# Side-chain substitutions in a minibinder for a SprT-like domain-containing protein

The target was a SprT-like domain-containing protein from Cryomorphaceae.

Target sequence: MATDEAILHFEKKLTPKVPKGTAGVIANWIVELNVIFVISKPRQTKLGDFRPGHNGKAPRISVNGDLHPYSFLITTIHEFAHLGCYLKHGREAAPHGKEWKGIYTNMLKLFVDQGVFPSDLTKSLQLHISRPKASSCSCPILSRALAEYDAEEGEFLGTLAPNDQFEFRGERYQYTLLRRTRVLCRRMADGKQYLISSRAKVNPLVTIS

Starting binder sequence: MSSSSDDIEFIRILIRIMFKQLLRAARNFDESDDDSVEYLLLLINMFRRALELARKMEEEEEEEEE

Predicted complex (target, then binder):
């Protein structure tokens, strides 16, 4: 298969997933760096994943397919920064340390400088890039800004109260009680109980009172 | 010493990839297609910024040696 054909294949798959004009950049990275790139079904525990190669296998990057295009691009850059760190240091040195953050912030700057993000995200990204190295792998300010773009209409489950009803992922639930960071909820269709993150976005139902 | 030299190496890899990407875009360039023009401009500007970044990182490395 020709390299140009592989690049066009990924560009077509990525075009609806990332900001205008950026799909070709990512597609070239995937092919030229020999990455197994997967647009995954939604996952609750992570937005993206990087797995280095083993026994001659190519490195693998996956990103949740339901992310807003800005969140998808930023998550993709995050995972490619892990690849960059891995290519230099191998398996033994893959923490979210100074090397990872340097690569990540430099890659982010390349896109931010092209104006592919709206002004509110641009401000949050510039602040994130300029921060002193205090935490290796998280940025609450950026995470909150991205959550607003990824937010479906709805509220955090943790802002509801016991006996409130809500819709989550096509199912109706009733809030029972909060356990530290998760809410025990009863599914209305069958009465089964589930622990749902208090940070999950839900649609409160008008009939809950 | 020299975590900045680790950062420079990956940026240089990206620069080489972007150069290949520019060559591919130039072969398929259609000046009458606004999307083709916008894409080529994005690639040119991103490539320039990557070169500037690598040069600044080299300058910072030299200043640390003094």
């Amino acid at each position: 298969m020709a390299t140009d054909e592989a690049i066009l294949h990924f560009e077509k798959k990525l075009t609806p997933k990332v900001p205008k004009g950026t799909a070709g950049v990512i597609a070239n990275w995937i092919v030229e760096l020999n990455v197994i790139f997967v647009i995954s079904k939604p996952r609750q525990t992570k937005l993206g994943d990087f797995r280095p190669g083993h026994n001659g296998k190519a490195p693998r990057i996956s990103v949740n397919g339901d992310l807003h295009p800005y969140s998808f691009l930023i998550t993709t850059i995050h995972e490619f920064a892990h690849l960059g760190c891995y290519l230099k240091h191998g398996r033994e040195a893959a923490p979210h340390g100074k090397e990872w953050k340097g690569i990540y912030t430099n890659m982010l700057k390349l896109f931010v400088d092209q104006g592919v993000f709206p002004s509110d995200l641009t401000k949050s990204l510039q602040l994130h890039i300029s921060r002193p190295k205090a935490s290796s792998c998280s940025c609450p300010i950026l995470s909150r800004a991205l959550a607003e773009y990824d937010a479906e209409e709805g509220e955090f489950l943790g802002t509801l109260a016991p006996n409130d009803q809500f819709e989550f992922r096509g199912e109706r639930y009733q809030y029972t009680l909060l356990r530290r960071t998760r809410v025990l909820c009863r599914r209305m269709a069958d009465g089964k109980q589930y622990l749902i993150s208090s940070r999950a976005k839900v649609n409160p139902l008008v009939t809950i009172s | 010493m020299s975590s900045s030299s680790d950062d420079i190496e990956f940026i240089r890899i990206l620069i080489r990839i972007m150069f290949k990407q520019l060559l591919r875009a130039a072969r398929n360039f259609d000046e009458s297609d606004d999307d083709s023009v916008e894409y080529l401009l994005l690639l040119i500007n991103m490539f320039r910024r990557a070169l500037e970044l690598a040069r600044k990182m080299e300058e910072e490395e030299e200043e640390e040696e003094e």

All structures and binding effects described here were computed, not measured.

## Phe10 to Glu and Tyr39 to Phe

These two binder substitutions probably impaired binding severely. In the first helix, Phe10 had rested against the target's Gly84, Ile103 and Met107; in the second, Tyr39 had met target Gly24. The variant could not be placed reliably. Putting a carboxylate against a nonpolar patch was the likelier cause, although the loss of the tyrosine hydroxyl was not examined separately.

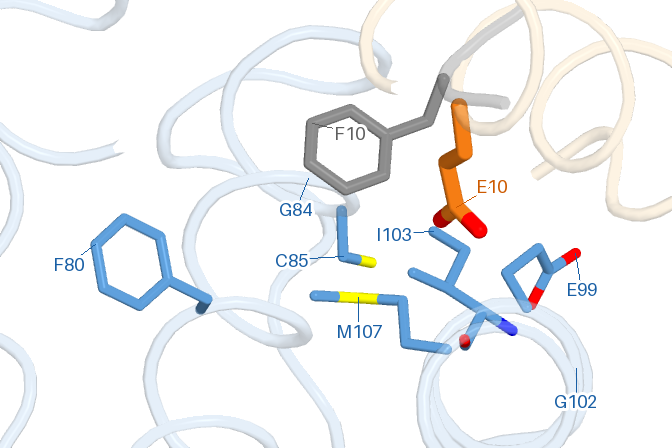
Phe10 to Glu, laid onto the earlier pose near target Gly84, Ile103 and Met107, with the old side chain gray, the new orange and target residues blue. These views use one predicted model apiece and draw its polar contacts as dashes; a bond that most other predictions lack is treated as absent in the text.

## Ile17 to Ala, Asn45 to Glu and Leu53 to Glu

In the calculations, this variant appeared to compromise binding greatly. Ile17, in the first helix, had spanned target Asn28, Glu32 and Leu33, whereas alanine reached only Asn28. In the second helix, position 53 moved from target Asn106 to Lys109, and position 45 stayed marginal. Reduced nonpolar coverage plausibly contributed to the decline.

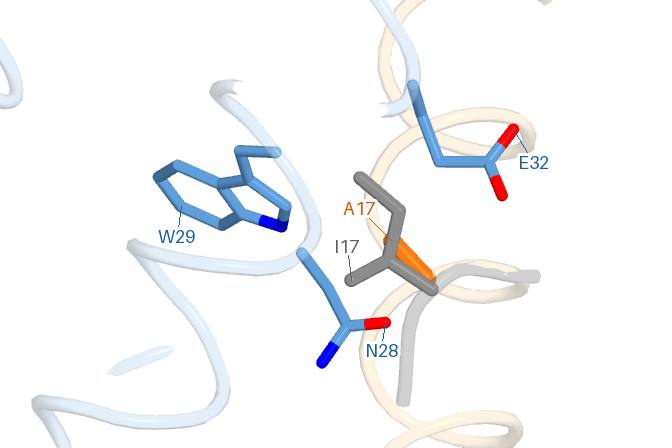
Ile17 to Ala beside target Asn28, Trp29 and Glu32, with the old binder laid onto the new pose.

## Glu9 to Ala, Leu14 to Lys and Arg24 to Lys

With these first-helix substitutions present, the binder's hold was predicted to loosen sharply. Glu9 had paired with target Lys88, and Leu14 had lain against target Trp29 and Met107. Arg24 had bridged the target's Asp4 and Glu32 while hydrogen-bonding to its Asn28. No dependable complex emerged. Burying a charge at position 14 may have been costly, and lysine at 24 offered fewer hydrogen-bond donors than arginine.

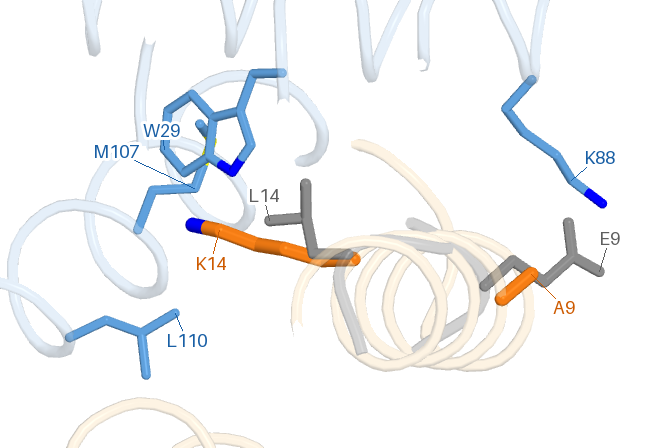
Leu14 to Lys and Glu9 to Ala, laid onto the earlier pose near target Trp29, Lys88 and Met107.

## Ile11 to His and Glu31 to Pro

Our calculations indicated that this pair favored complex formation. Position 11, in the first helix, merely grazed the target, at Asn106 before and Leu110 afterward, and loop position 31 made no lasting contact. Binder Met57 newly met target Asn106. Proline may have stiffened the loop, but the contacts did not settle the cause. This variant replaced the starting design as the parent sequence, the basis for further substitutions.

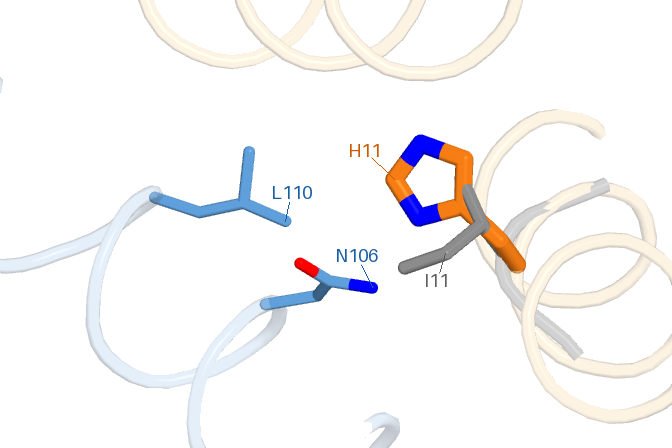
Ile11 to His beside target Asn106 and Leu110.

## Met1 to Leu, Ile13 to Tyr and Ala50 to Leu

This combination was expected to weaken binding relative to the new parent sequence. Position 1 stayed clear of the target, while two marginal helical positions gained contacts: Tyr13 met target Leu33 and hydrogen-bonded to the Glu32 backbone, and Leu50 settled against target Leu110. Binder Ile17 and Gln21, however, lost their packing with target Asn28 and Val25, respectively. The bulkier residues may have shifted the fit, though the mixed gains and losses gave no clear explanation.

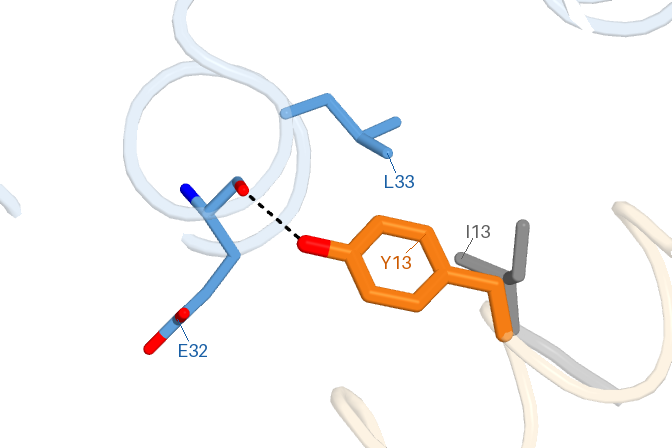
Ile13 to Tyr beside target Glu32 and Leu33.

## Met1 to Ile and Phe10 to Met

When these substitutions were introduced, the modelled complex was weaker. Position 1 again lay outside the interface. In the parent sequence, Phe10 filled a pocket formed by target Leu33, Gly84, Leu87, Ile103 and Met107; methionine no longer reached Leu33 or Leu87. A flexible nonpolar chain seemed only a partial replacement for the broad, rigid ring.

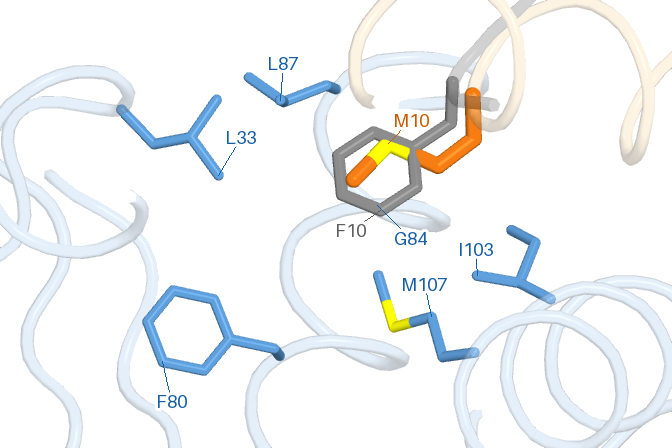
Phe10 to Met among target Leu33, Gly84, Leu87, Ile103 and Met107.

## Ser3 to Asp, Asp35 to Val and Asn45 to Tyr

By prediction, this variant probably impaired binding. Early in the first helix, Asp3 only brushed target Lys98, where serine had packed, so the opposite charges yielded no salt bridge. In the second helix, Val35 gave up the salt bridge to target Lys20, and Tyr45 engaged target Gln114 as little as asparagine had. The missing ion pair was one plausible cause.

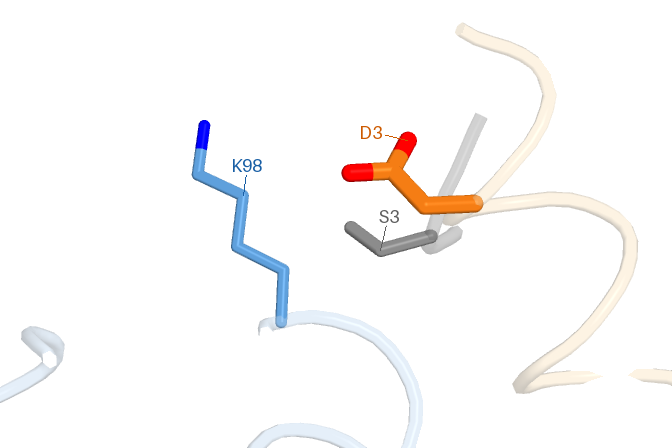
Ser3 to Asp beside target Lys98.

## Glu9 to Asp, Phe10 to Ala and Met46 to Asp

As modelled, these substitutions appeared to compromise binding severely, leaving no credible bound arrangement. Alanine removed the pocket-filling ring, and Asp9 shortened the partner of target Lys88. In the second helix, Met46 had touched target Val25, Leu110, Phe111 and Gln114, a largely nonpolar setting ill suited to aspartate. Both helices probably lost hydrophobic support at once.

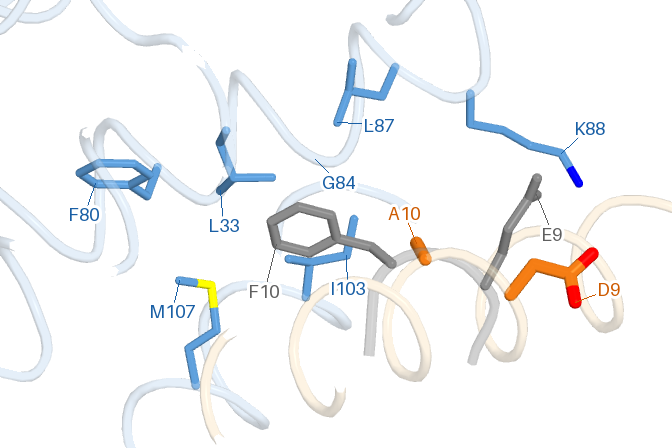
Phe10 to Ala and Glu9 to Asp, laid onto the earlier pose near target Leu87, Lys88, Ile103 and Met107.

## Met46 to Ile and Arg49 to Ser

With both second-helix substitutions in place, the binder's grip was predicted to hold about steady. Of methionine's target partners, Ile46 kept only Gln114. Ser49 exchanged packing against target Asp113 for a hydrogen bond to Gln114, and binder Ile17 gained contact with target Trp29. Either methionine's reach was dispensable or the gains offset its loss. The parent sequence was retained.

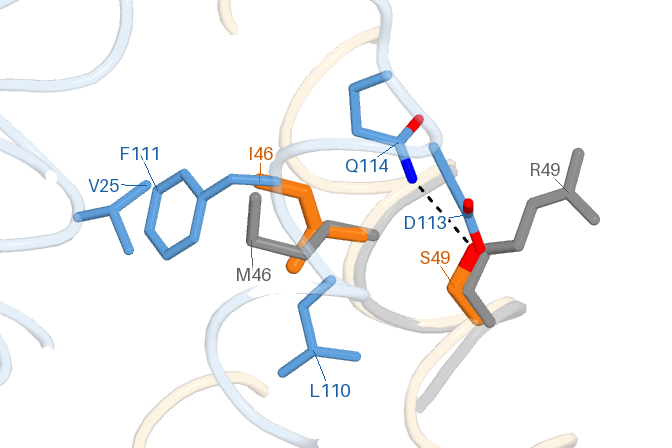
Met46 to Ile and Arg49 to Ser near target Val25, Leu110, Phe111, Asp113 and Gln114.

## Ile13 to Leu and Gln21 to Tyr

This first-helix pair was expected to weaken binding greatly. Leu13 drew closer to target Leu33. Tyr21 still lay against target Val25 and Asn28 but lacked glutamine's hydrogen bond to the Gly24 backbone. Binder Arg24 also lost its hydrogen bond to target Asn28, and binder Asp35 its salt bridge to target Lys20. The large ring may have disturbed polar interactions that extra packing could not replace.

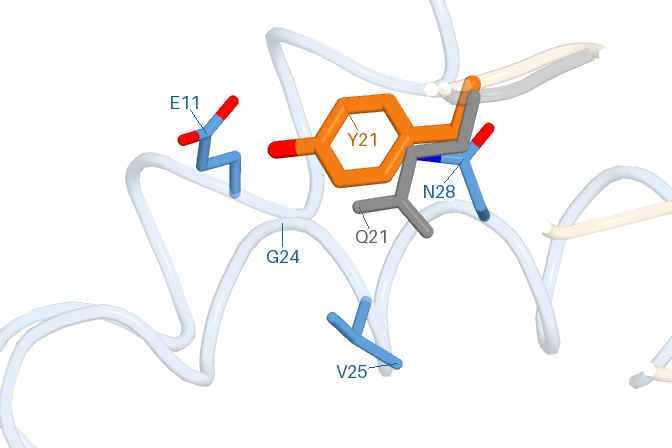
Gln21 to Tyr near target Glu11, Gly24, Val25 and Asn28.

## Asp6 to Leu and Glu9 to Asp

When these first-helix substitutions were made, the computed binding was essentially no different. Both original residues had formed salt bridges with target Lys88, and Asp6 had hydrogen-bonded to target His89; their replacements only skimmed Lys88. These polar links may have been worth little in competition with water, or removing Asp6 may have relieved repulsion from target Glu99. Neither substitution was kept.

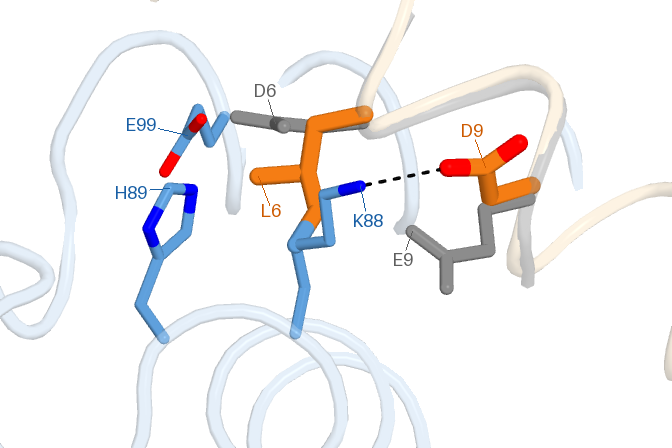
Asp6 to Leu and Glu9 to Asp near target Lys88, His89 and Glu99.

## Met18 to Ala, Met46 to Ile and Glu61 to Leu

Our calculations indicated that this set favored complex formation. Ala18 gave up a faint first-helix contact with target Leu110, Ile46 kept target Phe111 and Gln114 but not Val25 or Leu110, and position 61 remained off the interface. Along the second helix, the Asn45 backbone gained a hydrogen bond to target Gln114, while Arg49 and Leu53 met target Leu110 and Lys109, respectively.

That helix may have seated better, but no single substitution could be credited, especially as Ile46 had earlier appeared in a neutral variant. All three entered the parent sequence.

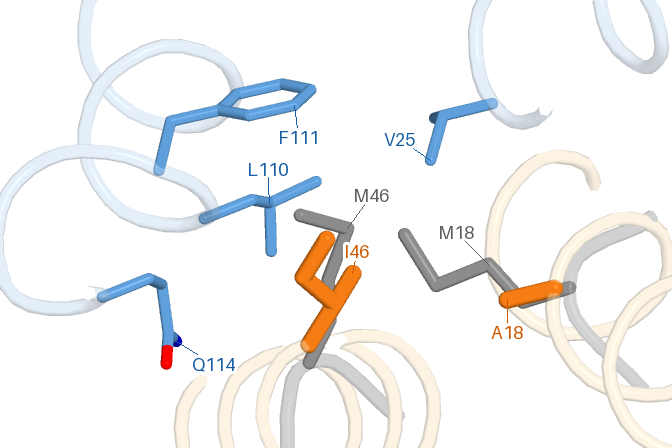
Met46 to Ile and Met18 to Ala near target Val25, Leu110, Phe111 and Gln114.

## Phe10 to Leu and Ile13 to Leu

Judged by the model, this pair probably impaired binding severely. Leu10 kept target Gly84 and Ile103 but lost Leu33, Leu87 and Met107. Leu13 met target Leu33, while binder Leu14 parted from target Trp29. An underfilled pocket was a reasonable inference, although Leu13 had now appeared in two much poorer variants and could have shared the blame.

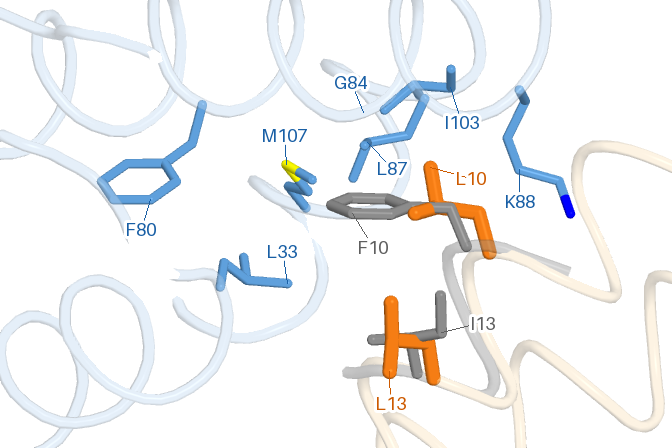
Phe10 to Leu and Ile13 to Leu among target Leu33, Gly84, Leu87, Ile103 and Met107.

## Phe10 to Thr, Glu38 to Gly and Leu42 to Trp

In the calculations, this variant appeared to compromise binding greatly, and its position on the target was uncertain. Small, polar threonine replaced the pocket ring. In the second helix, glycine removed the carboxylate that had paired with target Lys20 and may have destabilized the helix. Tryptophan may have crowded the site where Leu42 had met target Gly21 and Gln114.

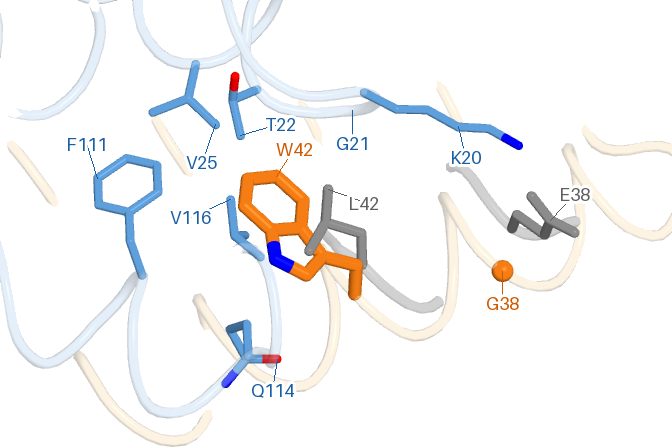
Leu42 to Trp and Glu38 to Gly near target Lys20, Gly21 and Gln114.

## Phe10 to Met, Leu14 to Asn and Ala50 to Ile

With these substitutions present, the binder's hold was predicted to loosen drastically, and no trustworthy complex was obtained. Met10 had earlier accompanied a milder decline. Here polar asparagine also replaced the leucine against target Trp29 and Met107, plausibly compounding the damage. Extra bulk at position 50, where alanine had scarcely reached target Leu110, may also have mattered.

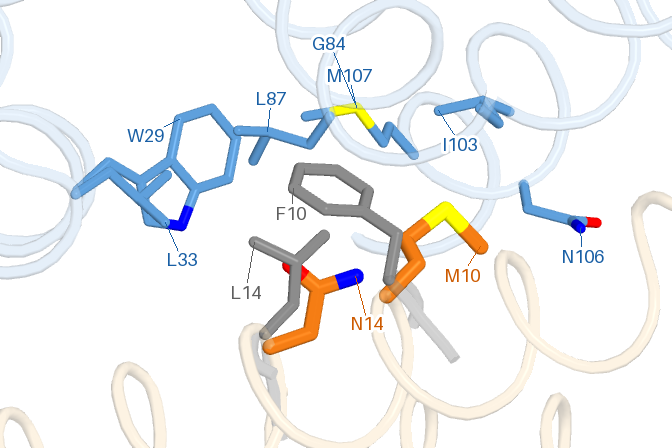
Phe10 to Met and Leu14 to Asn, laid onto the earlier pose near target Trp29, Leu33, Ile103 and Met107.

## What the target favored

The best predicted design carried Ile11 to His, Met18 to Ala, Glu31 to Pro, Met46 to Ile and Glu61 to Leu.

Final binder sequence: MSSSSDDIEFHRILIRIAFKQLLRAARNFDPSDDDSVEYLLLLINIFRRALELARKMEEELEEEEE

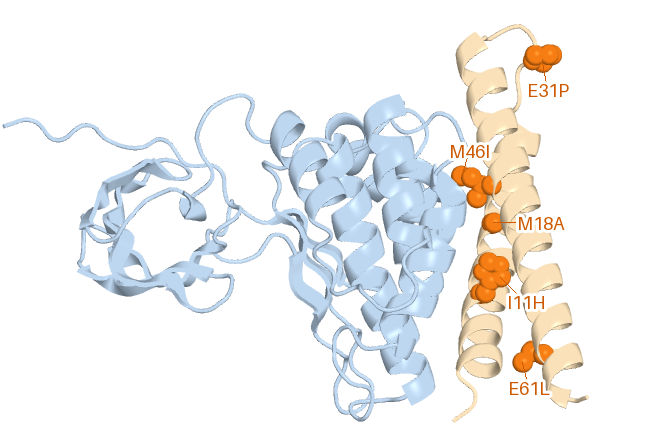
The final complex, with the target pale blue, the binder pale orange and side chains that differ from the start as orange spheres.

The predictions favored a nonpolar ridge on the binder's first helix: Phe10 in the target pocket around Gly84, Leu14 against target Trp29 and Met107, and Ile17 beside target Leu33. Polar partners flanked it, with Gln21 bonding to the target's Gly24 backbone and Arg24 pairing with its Asp4 and Glu32. On the second helix, they favored acidic residues at 35 and 38 facing target Lys20, and medium-sized nonpolar residues at 42 and 46. The ion pairs with target Lys88 seemed more negotiable.

Substitutions to avoid, on these predictions, included smaller or nonaromatic residues at binder position 10, polar ones at 14, truncation at 17 and a bulky ring at 21. Because substitutions always came in groups, these assignments remained inferences. The predicted gains arose when the ridge was left intact and its surroundings were adjusted.